# Residue replacements in a minibinder against Bacillaceae ferritin

Target, ferritin from Bacillaceae: MGWMYNYYDFEEGLRQNQSLFRDINQATNDEYQAIQYYSALANMAPNNQIKQTILGIRQDEIRHFNWFSRSYHRLTNHFPNLTIATPPKSFQEGVKESLKDEGKTPAFYRSIAARTTDEPTRRRFLRAADDEARHEQLFKQIARQTGIREV

Starting minibinder: MKKAEDLNFDDFLEAYKKRGPKSVDEIRQFIFDYFLPYASEEELKNEVEAIGVSSFIFSQSKSLKEIIKYLKVLFKYYAIFIKNNQ

Co-folded model of the target and the binder:
Amino acid sequence: MGWMYNYYDFEEGLRQNQSLFRDINQATNDEYQAIQYYSALANMAPNNQIKQTILGIRQDEIRHFNWFSRSYHRLTNHFPNLTIATPPKSFQEGVKESLKDEGKTPAFYRSIAARTTDEPTRRRFLRAADDEARHEQLFKQIARQTGIREV
Amino acid sequence: MKKAEDLNFDDFLEAYKKRGPKSVDEIRQFIFDYFLPYASEEELKNEVEAIGVSSFIFSQSKSLKEIIKYLKVLFKYYAIFIKNNQ
């Protein structure tokens, strides 16, 4: 009787961890790609104020990448799978895509935080979710300043 | 200053093997030394401190194939960084 309950709990725990670890890897790669994407986007910026705003967002993404990489390795003993971003085709398209991505990210990070029992990981994902919500507001401001409309 | 288009992964891999870095600090120094001819010293130093080592901190490579995979990702990152800053 006890071995069957332990087996069932063990299997469910593996399934939950696989989903969590997959999502942490995805978050890590998303931050890695954002660093490169925002470097390119900043170089396309129409003025220095907007450029510096995007570079400030990039600094947060670097911080998030370092946090999530450490969490992934601590939890899995593996290096996350990383891929290279495709740069934005234009400033306008880059801002539109960034608004879309930043709008979805806070919920994703809060979902990860809710599913982990590792306190450093939970804290980091909650803080990153707040940062991403601020980034969305900054991109909305950029869109207003440059005549770019959300679709 | 060398041009980004002269960057070659096979040369990077051979330099890594010859240098044989074994710690986070040695990997950081290897990355800095290798890419220095292509970049501003201060910009490269800041980038290596910010990003370039954390990809390797988590390497617990069990095989040469796995090491090469991560070196490719690292190389691509710095090749793009250099191209964007030339």

All structures and effects on binding described here were computed, and none was measured.

## 1. F56Y

Binder F56, in helix 4, only grazed target F79. With tyrosine in its place, the variant was inferior by the score, and the starting sequence remained the working design. The model could not place the variant reliably. Tyrosine's extra hydroxyl may have been awkward to accommodate, though such a light original contact explains little.

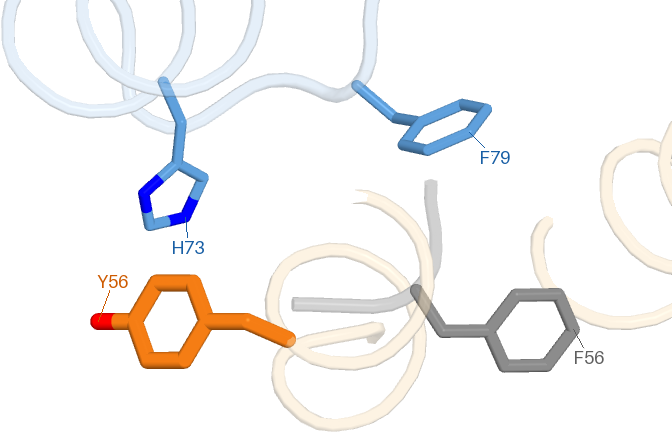
F56Y overlaid on the earlier pose near target H73 and F79, with the old side chain gray, the new one orange and target residues blue. Throughout, dashed lines are the polar contacts of just the one model drawn; a bond that most other predictions lack is treated as absent in the text.

## 2. G20K and I80F

Binder G20 sat in a loop with no lasting target contact, while I80, in helix 5, lay against target I84. Replacing both made binding more likely, by the model, and this became the working design.

K20 stayed clear of the target, but F80 reached target Q36 and P87 as well as I84. Binder N84 gained a hydrogen bond to target S39, while binder Y70 lost one to the backbone of target F79. The broad ring plausibly covered more surface, although neither replacement was tested alone.

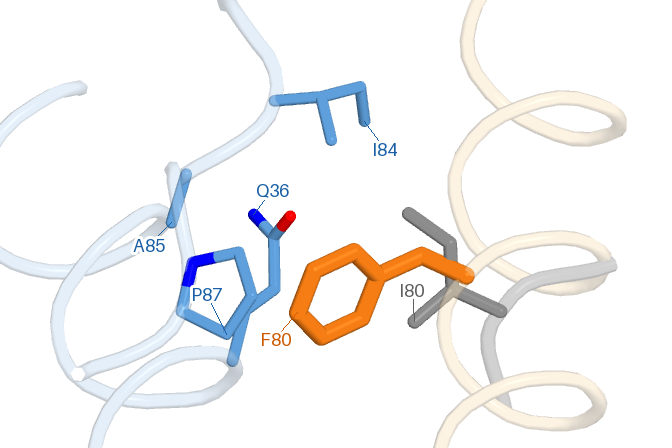
I80F beside target Q36, I84, A85 and P87.

## 3. S59L

Binder S59, in helix 4, brushed target H73. The leucine variant scored about the same and was not kept. L59 made only a glancing contact with target F79, so the added hydrophobic bulk apparently found little to bury itself against.

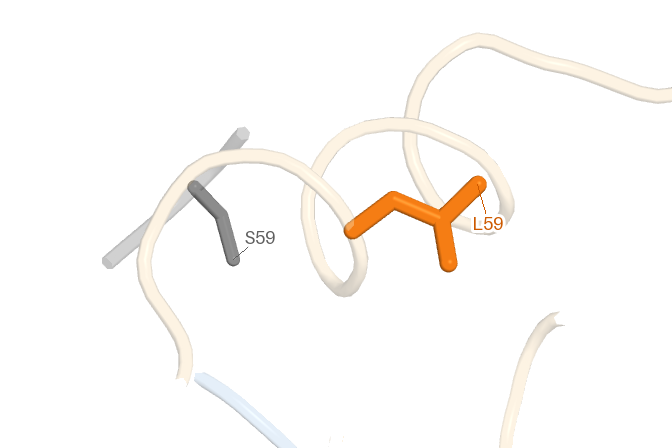
S59L, with the old binder overlaid on the new pose and no target residue close enough to draw.

## 4. K76R and Y77W

In binder helix 5, K76 rested against target I84. Its neighbor Y77 contacted target Y32, I35 and Q36 and hydrogen-bonded to target R58. The double variant was far less likely to bind, by the model, and was dropped.

No dependable binding arrangement emerged. Tryptophan is bulkier than tyrosine and lacks its hydroxyl, which could have spoiled the fit, but K76R may have contributed too.

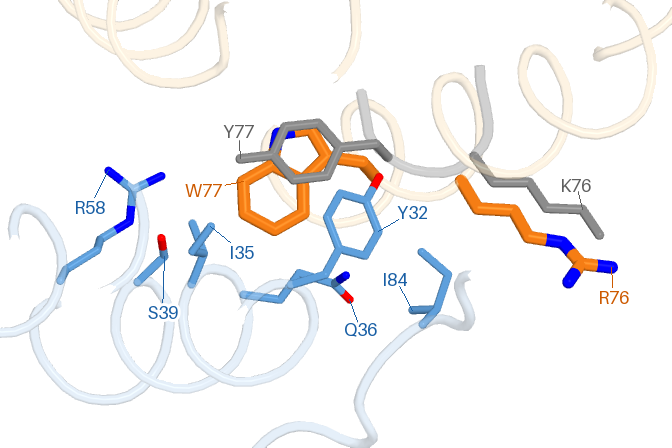
Y77W and K76R among target Y32, I35, Q36, S39, R58 and I84.

## 5. Y77N

Here binder Y77 alone was replaced, at its site against target Y32, I35, Q36 and R58. By the score, asparagine was far inferior, so tyrosine stayed. The variant's position on the target was uncertain. Asparagine can form hydrogen bonds, but it probably lacked both the reach and the flat surface this site used.

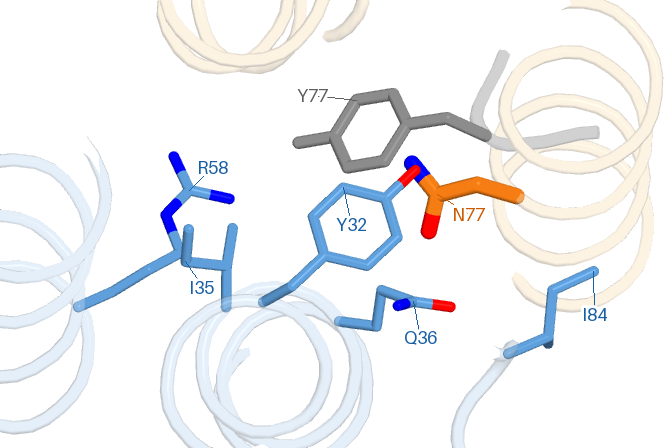
Y77N with target Y32, I35, Q36, R58 and I84.

## 6. Y77R

Arginine came next at binder Y77, whose ring met target Y32, I35 and Q36 and whose hydroxyl could pair with R58. The model rated binding far less likely, and the working design stood.

Again there was no trustworthy complex. Arginine has length, but would bring a positive charge near target R58. Like tryptophan and asparagine, it cannot reproduce a six-membered ring tipped with a hydroxyl, which seems to be what fitted here.

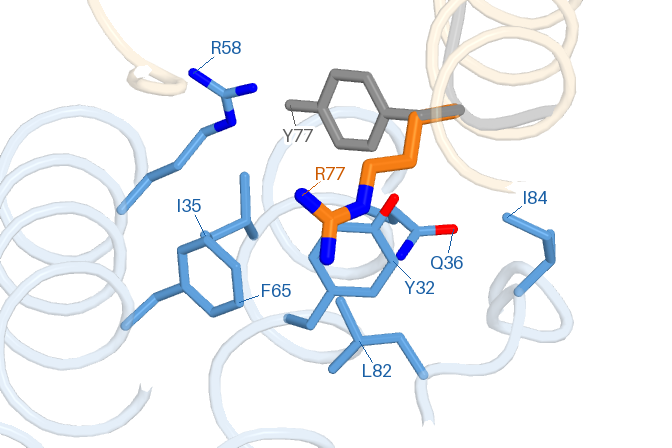
Y77R overlaid on the earlier pose, near target Y32, I35, Q36 and R58.

## 7. S54D

Binder S54, in helix 4, had no persistent contact with the target. Aspartate proved superior by the score and joined the working design.

D54 made no regular contact either. However, adjacent binder V53 now met target Y32 and L82, while binder V73 lost contact with L82. Aspartate often stabilizes the beginning of a helix, so it may have helped position V53 indirectly.

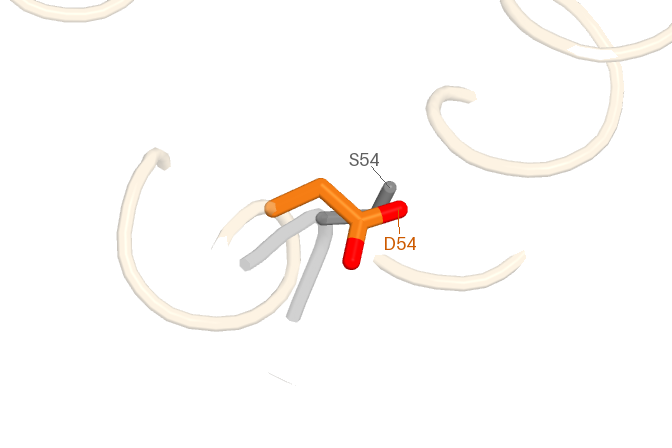
S54D, with no target residue near enough to show.

## 8. F80S

Binder F80 lay across target Q36, I84 and P87. Shrinking it to serine left the variant far inferior by the score, and phenylalanine was retained.

S80 no longer engaged the target. Binder V53 also lost target Y32, F79 and L82, although binder Q60 picked up F79. This single replacement suggested that a large nonpolar side chain at position 80 helped hold the wider interface in place.

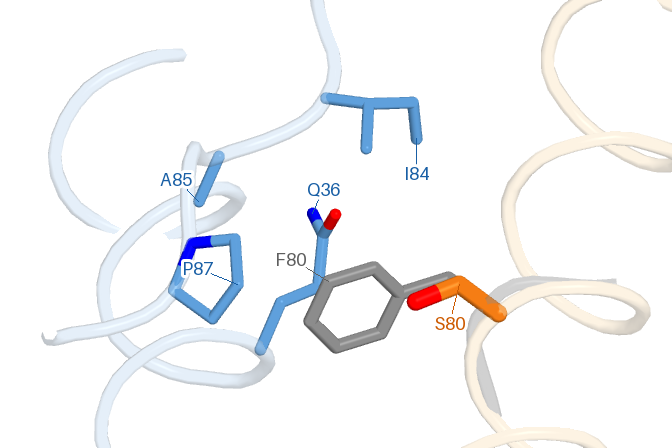
F80S next to target Q36, I84, A85 and P87.

## 9. E47R

Binder E47, in helix 3, formed a salt bridge with target R58. With the charge reversed, binding was far less likely, by the model, and the variant was set aside. It could not be positioned with any certainty. The probable cause was that an attractive pair had become two repelling positive charges.

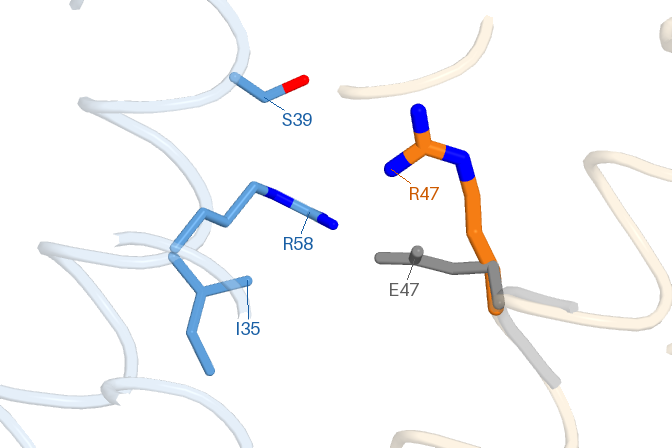
E47R overlaid on the earlier pose beside target I35, S39 and R58.

## 10. F56M

By this stage, binder F56 was nestled against target S69, R70, H73 and F79. The methionine variant was inferior by the score and was not carried forward.

M56 merely skimmed target F79, and binder V53 lost target Y32 and L82. Taken with F56Y, this suggested that neither hydrophobicity nor aromaticity alone was enough, and that the site preferred a flat ring without a polar tip.

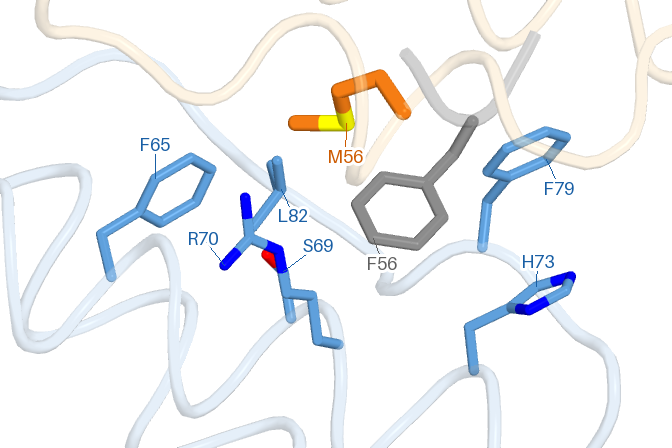
F56M among target F65, S69, R70, H73, F79 and L82.

## 11. V73K and F80K

Two helix 5 residues of the binder became lysine: V73, which touched target Y32, and F80, which covered target Q36, I84 and P87. By the model, this variant was far less likely to bind, so neither replacement was kept.

The prediction gave no reliable placement. Putting charges into largely nonpolar contacts was probably costly. That fitted the F80S result, but the separate effect of V73K remained unknown.

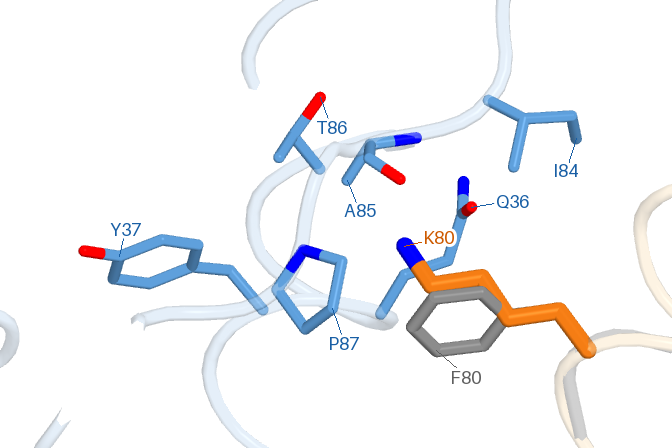
F80K overlaid on the earlier pose, near target Q36, I84 and P87.

## 12. I51R

From a binder loop, I51 made hydrophobic contacts with target I35 and I62. Arginine here was far inferior by the score, leaving the working design unchanged.

R51 lay against target Y32 and F65 instead. Binder G52 lost its backbone hydrogen bond to target N66, and binder V53 traded target Y32 and F79 for N66. Binder I57 gained target F79. The long, charged side chain seemed ill suited to the two isoleucines, and its new contacts apparently did not compensate.

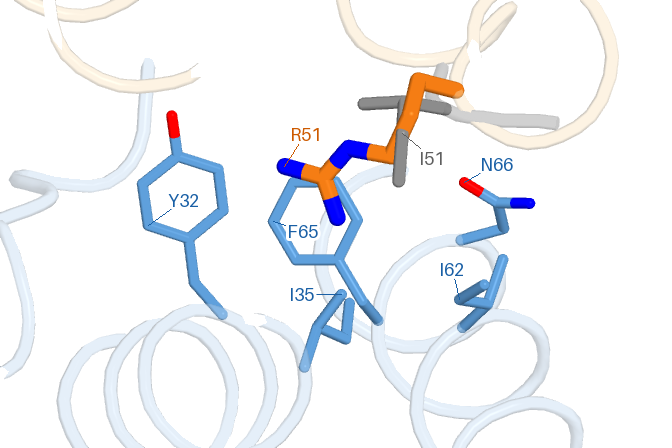
I51R with target Y32, I35, I62, F65 and N66.

## 13. L74S

Binder L74, in helix 5, did not consistently touch the target. The serine variant was more likely to bind, by the model, and became the working design.

S74 also stayed off the target, and binder V53 lost target Y32 and F79. These contacts did not explain the gain, which may have come from an adjustment within the binder.

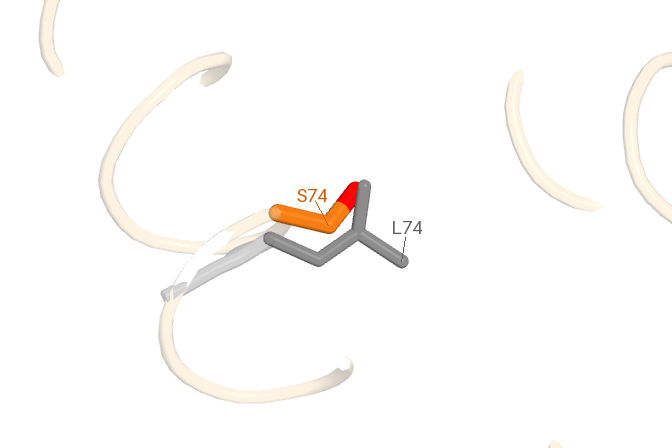
L74S, with no target residue within drawing range.

## 14. Y77N

Asparagine was tried again in the updated working design, where binder Y77 still met target Y32, I35 and Q36 and hydrogen-bonded to R58. The result was far inferior by the score and was discarded. As before, the model found no convincing arrangement, suggesting that the dependence on tyrosine had survived the intervening replacements.

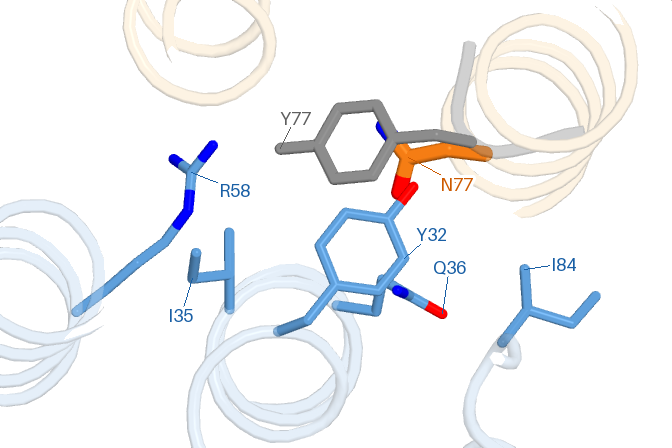
Y77N beside target Y32, I35, Q36, R58 and I84.

## 15. A79V

Binder A79, in helix 5, had no stable target contact. Valine left the modelled likelihood of binding essentially unchanged and was not adopted. V79 did not engage the target either. Binder N84 gained a hydrogen bond to target N43, without any evident overall benefit.

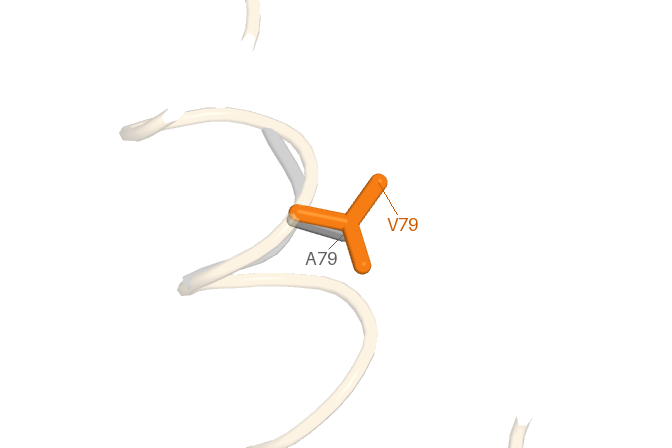
A79V, with no target residue close enough to appear.

## 16. R28K

Binder R28, in helix 2, made no sustained contact with the target. By the score, lysine was on a par with it, and arginine stayed.

K28 was likewise uninvolved. Binder V53 gained target N66, while binder F56 lost target F79. Keeping the same charge at a position outside the interface presumably changed little.

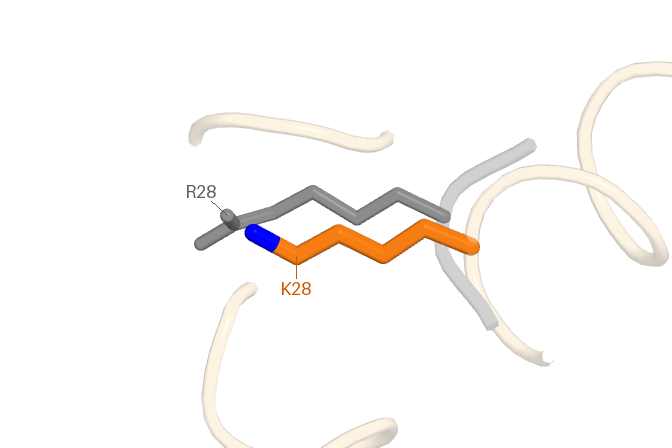
R28K, with no target residue nearby to draw.

## The final design and what the target favors

The best design overall was variant 13, carrying G20K, S54D, L74S and I80F. It was far superior to the start by the score, and its interface was predicted with confidence.

Final minibinder: MKKAEDLNFDDFLEAYKKRKPKSVDEIRQFIFDYFLPYASEEELKNEVEAIGVDSFIFSQSKSLKEIIKYLKVSFKYYAFFIKNNQ

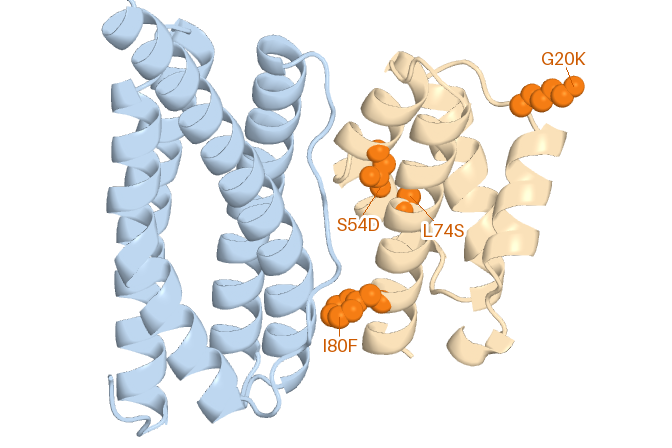
The final complex, with the target pale blue, the binder pale orange and side chains that differ from the start as orange spheres.

The predictions favor tyrosine at binder position 77, against target Y32, I35 and Q36, and an acidic residue at 47, with both engaging target R58. They also favor a compact hydrophobic residue at 51 for target I35 and I62, phenylalanine at 56 for target H73 and F79, and a large nonpolar ring at 80 for target Q36, I84 and P87.

Supporting contacts in the final model included binder V53 with target F65 and S69, binder V73 with target Y32, and binder I57 and Q60 with target F79. Hydrogen bonds linked binder A50 to target N66, binder Y70 to the backbone of target F79 and P80, and binder N84 to target S39 and N43. Outside the interface, the model preferred D54 and S74, for reasons that remain uncertain.

The predictions argue against positive charge near target R58, charged or small polar side chains at the hydrophobic contacts, and even seemingly mild replacements of binder F56.